# Recognition of a DUF7344 domain by a minibinder

The target was a DUF7344 domain-containing protein from unclassified Halobacteriales.

Target sequence: MSTSSSPAERTGTADLTTDERHRLLSNDRRRATLAVLGDRTAPVKLADLAAAVANRMTDADAADEELVDRMKASLHHAHLPKMDSLGVVEYEPGTCRVESYRPVPDAAVI

Starting design: GGKIMKFIFKYGDITLTIEAEDIGKELKITIKIENAKSSKYVYVPFYVYKDELEDVIENYIKLIKKLSQ

Co-folded model of the target and the binder:
């Protein structure tokens, strides 16, 4: 079993009610964000996260700059604060960094 | 531009104004945070999808509640 590469190794999985889990996973940008974070080691800069999420969600080879900028706004103003309020991430808006995150059990299975 | 929605919240000495302009697939959001003694504002517009509006509002209400403590 790998590994200390898990960014949330000390925090364990997120403890969400059924309703909270549904609200979290009802948005495709939040689902993509969880997938990207699962492959990363915290802390994760907003700019890097937004680019990765935008790239994951585009049909093109790479997201253009406008799409990445829109994703940054969506993550910063809506999704990361929401995920923070649910205990899924620790988001520091002043530095624009995800300081930690907790895996969400069975995010791929609804 | 389509319909413009305006939301005003007051908490302690702080007034939060959120304008959301429907521009089709997205909303153009303008945030203003005012304090009776402070000139600190957030006026930079940004764009979110329509299903993100409630999350934006919740985020900024939480912010001004924290600032007023």
């Amino acid at each position: 079993m790998s590994t200390s590469s898990s960014p949330a190794e000390r925090t364990g999985t997120a403890d969400l009610t059924t309703d909270e889990r549904h609200r979290l996973l009802s948005n495709d940008r939040r689902r993509a964000t969880l997938a990207v974070l699962g492959d990363r080691t915290a802390p994760v800069k907003l700019a890097d996260l937004a680019a990765a999420v935008a790239n994951r969600m585009t049909d093109a080879d790479a997201a253009d700059e406008e799409l990445v900028d829109r994703m940054k706004a969506s993550l910063h103003h809506a999704h990361l604060p929401k995920m923070d309020s649910l205990g899924v991430v620790e988001y520091e808006p002043g530095t624009c960094r995800v300081e930690s995150y907790r895996p969400v059990p069975d995010a791929a299975v609804i | 531009g389509g319909k413009i929605m305006k939301f005003i919240f007051k908490y302690g000495d702080i007034t939060l104004t959120i304008e959301a302009e429907d521009i089709g697939k997205e909303l153009k959001i303008t945030i203003k945070i005012e304090n009776a003694k402070s000139s600190k504002y957030v006026y930079v517009p940004f764009y979110v999808y329509k299903d993100e509006l409630e999350d934006v509002i919740e985020n900024y209400i939480k912010l001004i509640k924290k600032l007023s403590q």

The 69-residue binder lay against a largely helical site. Its helix presented Glu52, Asp55 and Glu58 to the target's Arg29, Arg30 and Lys82, respectively, while Phe46, Val56, Asn59 and Tyr60 gathered around the target's His77. The binder's Glu26 and Tyr47 met the target's Arg70.

All structures, and all gains, losses and ties, were computed rather than measured. Each mutant was compared with the parent sequence, the best design up to that point.

## Mutant 1

Loop valine 44, without steady target contact, was changed to threonine, and strand tyrosine 47, which rested on the target's Arg70, to isoleucine. The mutant was predicted to bind more strongly and became the parent sequence.

Ile47 still lay against Arg70, Thr44 made no lasting contact, and the binder's Val56 left the target's Ala78. These contacts did not explain the gain.

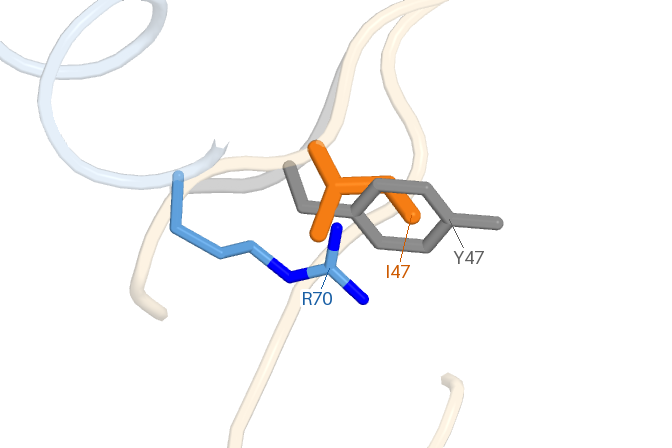
Tyrosine 47 to isoleucine beside Arg70, with the old side chain gray, the new orange and target residues blue. In every panel, a dashed line is a polar contact in that particular model; the description keeps to bonds found in a majority of the models.

## Mutant 2

Loop glutamate 26, salt-bridged to the target's Arg70, became serine, and helical tyrosine 60, hydrogen-bonded to the target's His77, became isoleucine. Against the parent sequence, predicted binding was far weaker.

Ser26 hydrogen-bonded to Arg70, Ile60 lost contact, and the binder's Glu58 parted from the target's Lys82. Lost polar pairings probably outweighed new packing by the binder's Val48 and Tyr49.

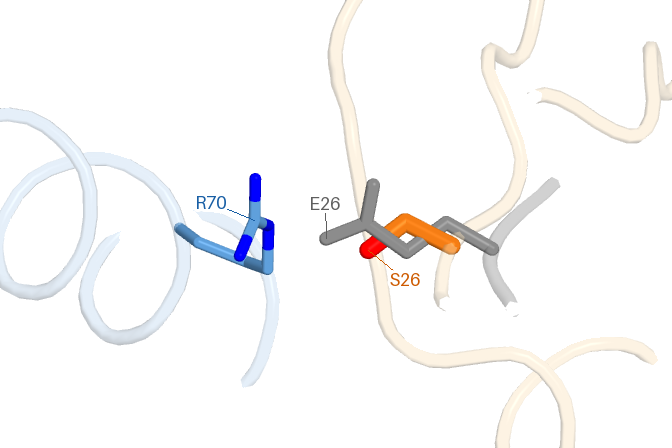
Glutamate 26 to serine beside the target's Arg70.

## Mutant 3

Glutamate 26, the partner of the target's Arg70, was shortened to aspartate, and strand phenylalanine 46, which lay against the target's His77, became histidine. Computed affinity fell sharply.

Asp26 kept the salt bridge, but His46 met the target's Ala73 instead of His77. A more polar ring may have suited this patch poorly, although the shorter acid could also have contributed.

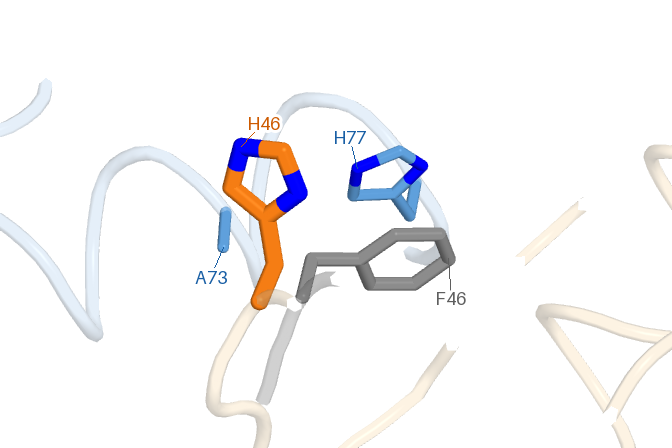
Phenylalanine 46 to histidine near the target's Ala73 and His77.

## Mutant 4

Threonine 44, without steady target contact, became isoleucine, and isoleucine 47, against the target's Arg70, reverted to tyrosine. The mutant was expected to bind about as strongly as the parent sequence, which was retained.

Ile44 grazed the target's His77, the binder's Asp51 hydrogen-bonded to the target's Asn27, and Tyr47 rested on Arg70. That arginine apparently accepted either a branched or an aromatic neighbour.

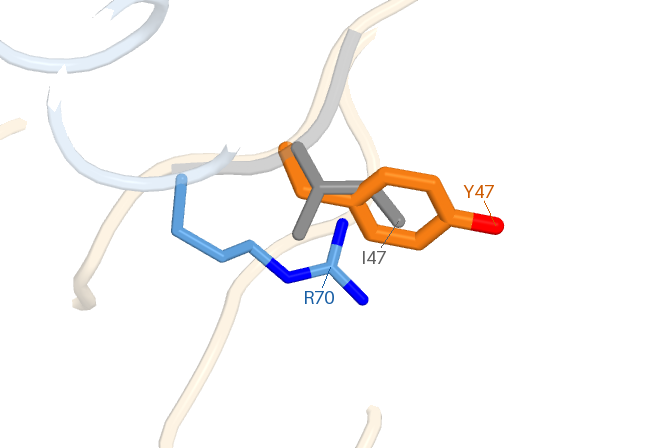
Isoleucine 47 to tyrosine beside the target's Arg70.

## Mutant 5

Phenylalanine 46, against the target's His77, became leucine, and valine 48, which brushed the target's Ala73 and Ser74 from the same strand, became arginine. Modelled binding was much weaker than for the parent sequence.

No reliable pose emerged. Losing the ring, or placing a long cation near an arginine-rich surface, could have been responsible.

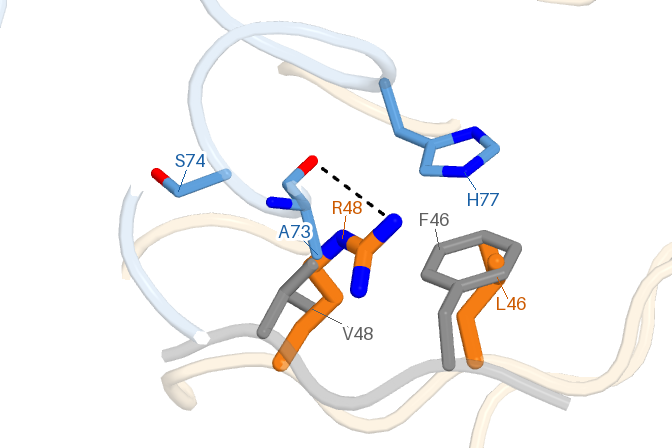
Valine 48 to arginine and phenylalanine 46 to leucine near the target's Ala73, Ser74 and His77.

## Mutant 6

In the helix, glutamate 58, paired with the target's Lys82, became lysine, and tyrosine 60, bonded to the target's His77, became valine. Predicted affinity dropped steeply.

The binder could not be placed with confidence. Lys58 would presumably repel Lys82, and valine had no hydroxyl to offer His77.

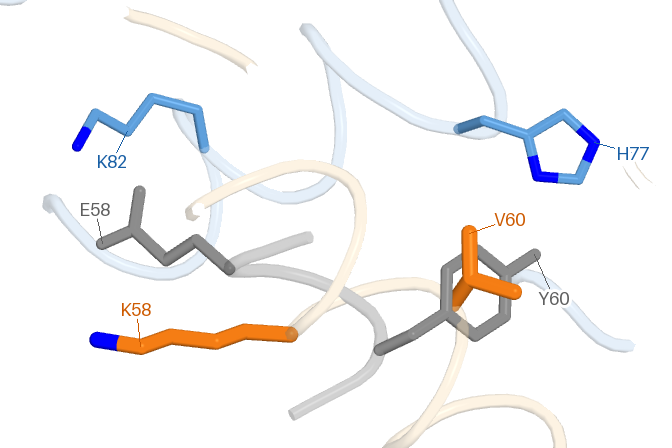
Tyrosine 60 to valine and glutamate 58 to lysine near the target's His77 and Lys82.

## Mutant 7

The helix received substitutions of glutamate 52 to arginine and valine 56 to arginine. The glutamate had salt-bridged the target's Arg29 and hydrogen-bonded to its Ser74 and His79; the valine had touched its His77. The mutant was predicted to bind far less strongly.

Its pose was uncertain. Bulky cations probably fitted neither the space nor the charge of this basic site.

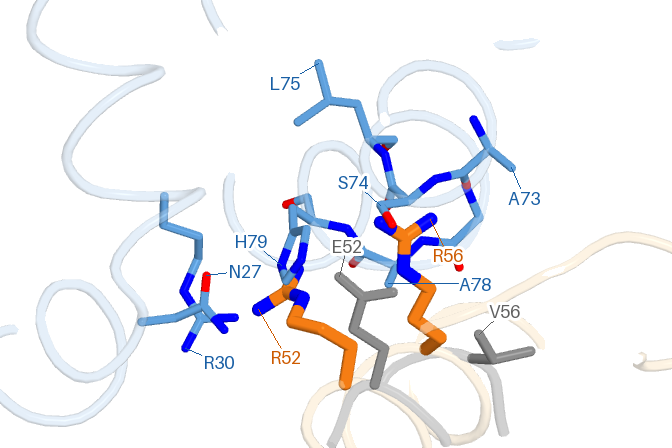
Glutamate 52 to arginine and valine 56 to arginine, laid onto the parent's pose near the target's Arg30, Ser74, His77 and His79.

## Mutant 8

Phenylalanine 46, on the target's His77, became valine, and helical aspartate 51, salt-bridged to the target's Arg29 in the parent sequence, became serine. By comparison, computed binding was much weaker.

Val46 still reached His77, while Ser51 only skimmed Arg29. The smaller side chain may have covered the histidine less well, though its effect was inseparable from the lost charge.

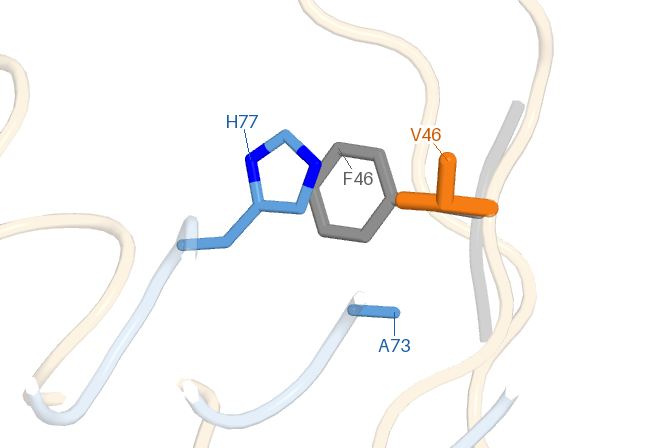
Phenylalanine 46 to valine near the target's Ala73 and His77.

## Mutant 9

Phenylalanine 46, the neighbour of the target's His77, became leucine, and helical asparagine 59 became aspartate. The asparagine had hydrogen-bonded to the His77 backbone and rested on the target's Pro81. Expected affinity declined greatly.

No dependable complex was obtained. Aspartate lacks the amide hydrogens that could donate to a backbone carbonyl, a plausible cost alongside the missing ring.

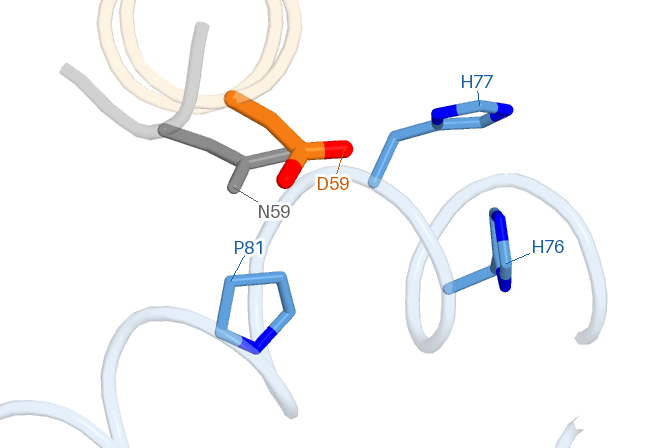
Asparagine 59 to aspartate near the target's His76, His77 and Pro81.

## Mutant 10

Helical aspartate 55 became serine, and glutamate 58 became aspartate. Both had paired with the target's Lys82, and Asp55 also with its Arg30. The mutant was modelled as binding far less tightly than the parent sequence.

Ser55 kept only its contact with the target's Ala78, and Asp58 had no steady partner. The vanished salt bridges were the likely cause.

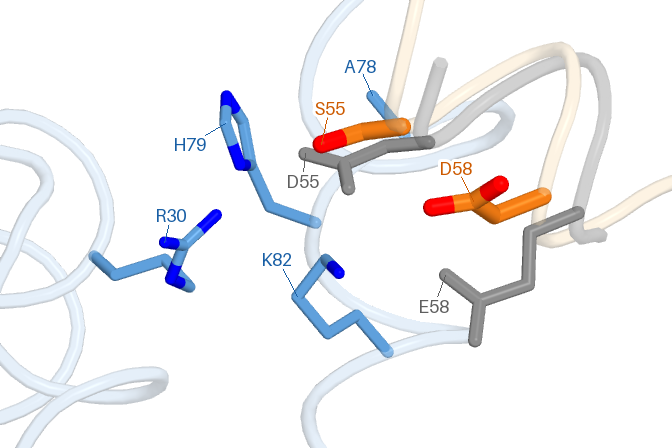
Aspartate 55 to serine and glutamate 58 to aspartate near the target's Arg30, Ala78 and Lys82.

## Mutant 11

Glutamate 52, held by the target's Arg29, Ser74 and His79, became glutamine, and tyrosine 60, bonded to the target's His77, became glutamate. Relative to the parent sequence, predicted binding was far weaker.

The model settled on no trustworthy pose. Glutamine preserved shape but not charge, suggesting a need for the carboxylate, although losing the tyrosine might have sufficed.

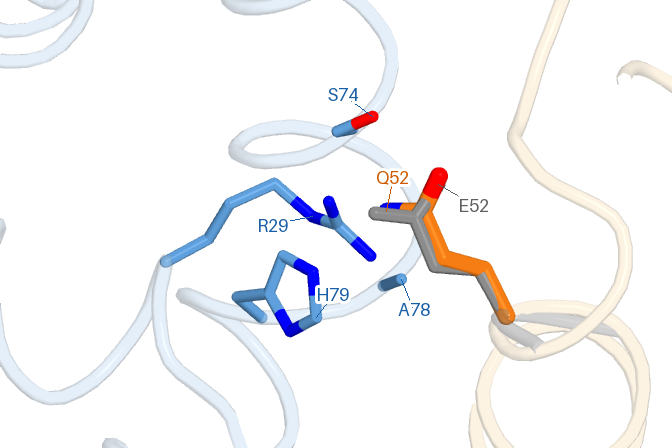
Glutamate 52 to glutamine, laid onto the parent's pose near the target's Arg29, Ser74 and His79.

## Mutant 12

Aspartate 55, paired with the target's Arg30 and Lys82, became glutamine, and glutamate 58, also paired with Lys82, became aspartate. Computed affinity fell heavily.

Gln55 lay against the target's Ala78 and Lys82 without ion pairing, and Asp58 again lacked a partner. Packing apparently could not replace charge, and aspartate was probably too short at position 58.

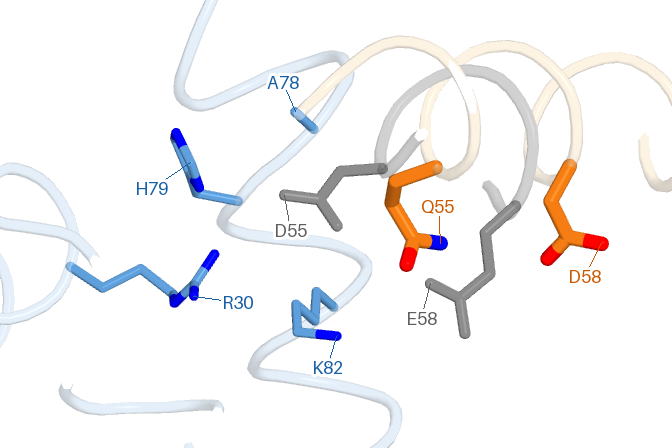
Aspartate 55 to glutamine and glutamate 58 to aspartate near the target's Arg30, Ala78 and Lys82.

## Mutant 13

Aspartate 51, paired with the target's Arg29, became glutamine, and asparagine 59, bonded to the target's His77 backbone, became arginine. The mutant was expected to bind much less strongly.

Gln51 merely brushed the target's Asn27. Arg59 bonded instead to the backbone of the target's His76, while lying against His77 and Pro81. That shift, or the more positive charge, may have been unfavorable.

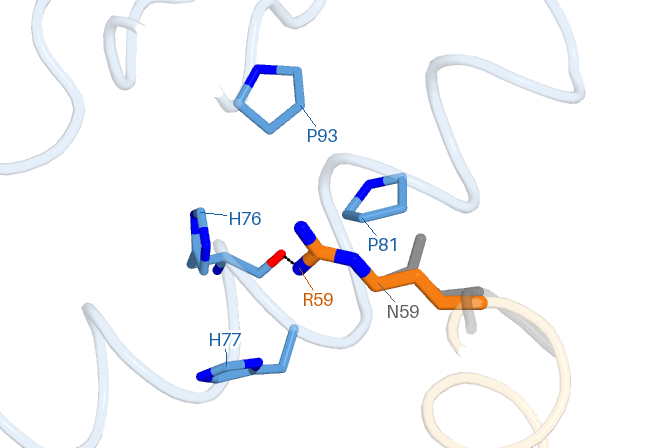
Asparagine 59 to arginine near the target's His76, His77 and Pro81.

## Mutant 14

Phenylalanine 46 became glutamine and valine 56 became leucine, both at positions touching the target's His77. Against the parent sequence, modelled binding was much poorer.

Both new residues still met His77, as did the binder's Tyr43 and Tyr60. The contacts gave no clear explanation, though the phenyl ring may have fitted better than a flexible amide.

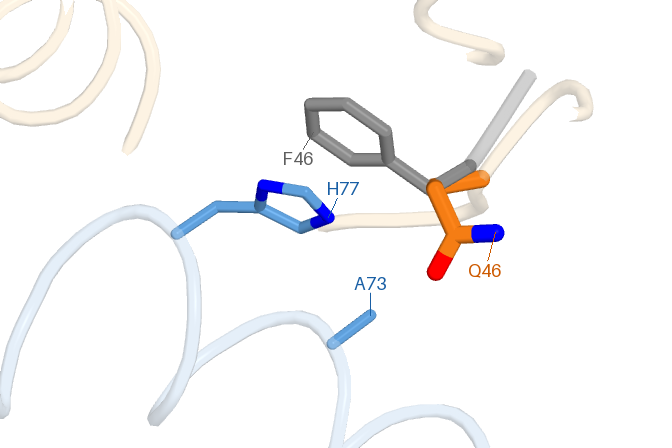
Phenylalanine 46 to glutamine near the target's Ala73 and His77.

## Mutant 15

Strand isoleucine 29, without steady target contact, became valine, and helical lysine 62, which grazed the target's Pro81 and Ser85, became asparagine. Predicted affinity stayed about level, and the parent sequence was kept.

Neither new residue engaged the target, suggesting that these peripheral positions contributed little.

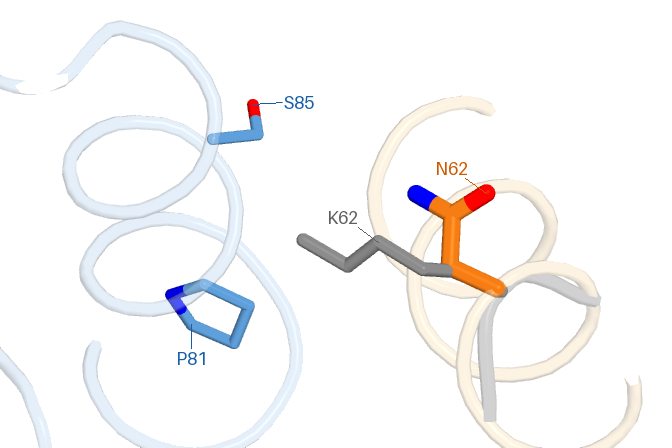
Lysine 62 to asparagine near the target's Pro81 and Ser85.

## Mutant 16

Glutamate 26, salt-bridged to the target's Arg70, became leucine, and phenylalanine 46, on the target's His77, became methionine. The mutant was predicted to bind far more weakly.

Each new residue touched the same partner, but the salt bridge was gone. Hydrophobic contact alone seemed a poor replacement for the charge, the ring, or both.

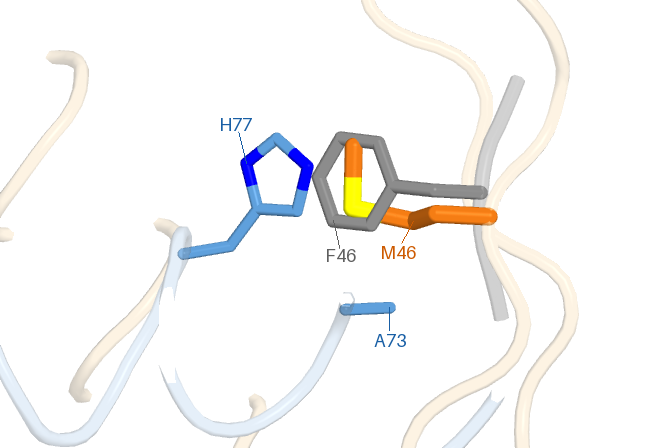
Phenylalanine 46 to methionine near the target's Ala73 and His77.

## Mutant 17

Strand isoleucine 14, without steady target contact, became tyrosine, and loop tyrosine 49, which rested on the target's Arg29, became leucine. Compared with the parent sequence, computed binding was stronger, and both substitutions were kept.

Leu49 stayed against Arg29, and Tyr14 made no lasting contact. The binder's Val56 regained the target's Ala78, while Asp51 lost its salt bridge to Arg29. Leucine may have suited the arginine's aliphatic stem, but an indirect effect of Tyr14 was also possible.

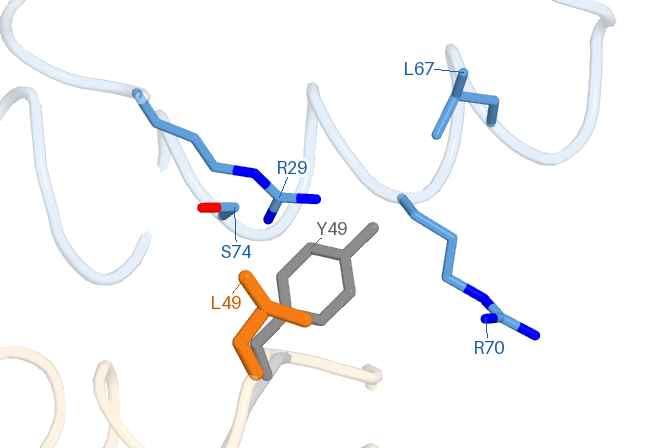
Tyrosine 49 to leucine near the target's Arg29, Leu67, Arg70 and Ser74.

## The resulting design

Mutant 17 was the best overall, combining Tyr14, Thr44, Ile47 and Leu49. Its interface was modelled confidently, and its predicted binding far exceeded that of the starting design.

Final sequence: GGKIMKFIFKYGDYTLTIEAEDIGKELKITIKIENAKSSKYVYTPFIVLKDELEDVIENYIKLIKKLSQ

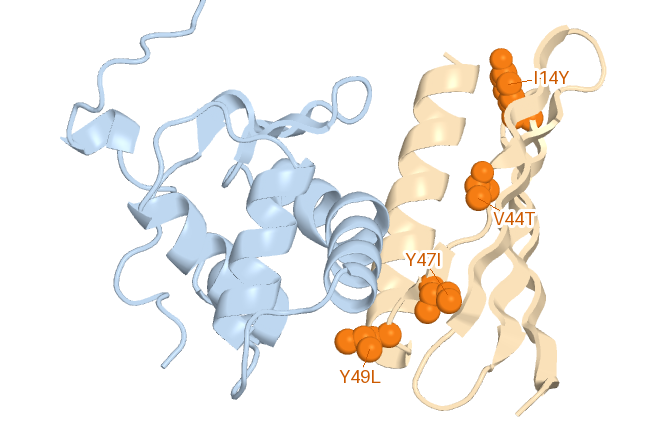
The final complex, with the target pale blue, the binder pale orange and side chains that differ from the start as orange spheres.

## What the target favored

Because substitutions came in pairs, individual preferences remained inferences. The predictions favored acids facing the target's basic residues: Glu26 for Arg70, Glu52 for Arg29, Asp55 for Arg30 and Glu58 for Lys82. Glu52 also hydrogen-bonded to the target's Ser74 and His79, whereas the salt bridge from the binder's Asp51 appeared dispensable.

Around the target's His77, they favored the ring of Phe46, a compact Val56, the backbone-binding amide of Asn59 and a hydrogen-bonding Tyr60. Every mutant that replaced one of these had much weaker predicted binding.

Binder positions 47 and 49 accommodated aliphatic side chains against the target's Arg70 and Arg29, and positions 14, 29, 44 and 62 tolerated change. The predictions argued against neutralizing or shortening the key acids, adding cations opposite this basic surface, and disturbing the cluster around His77.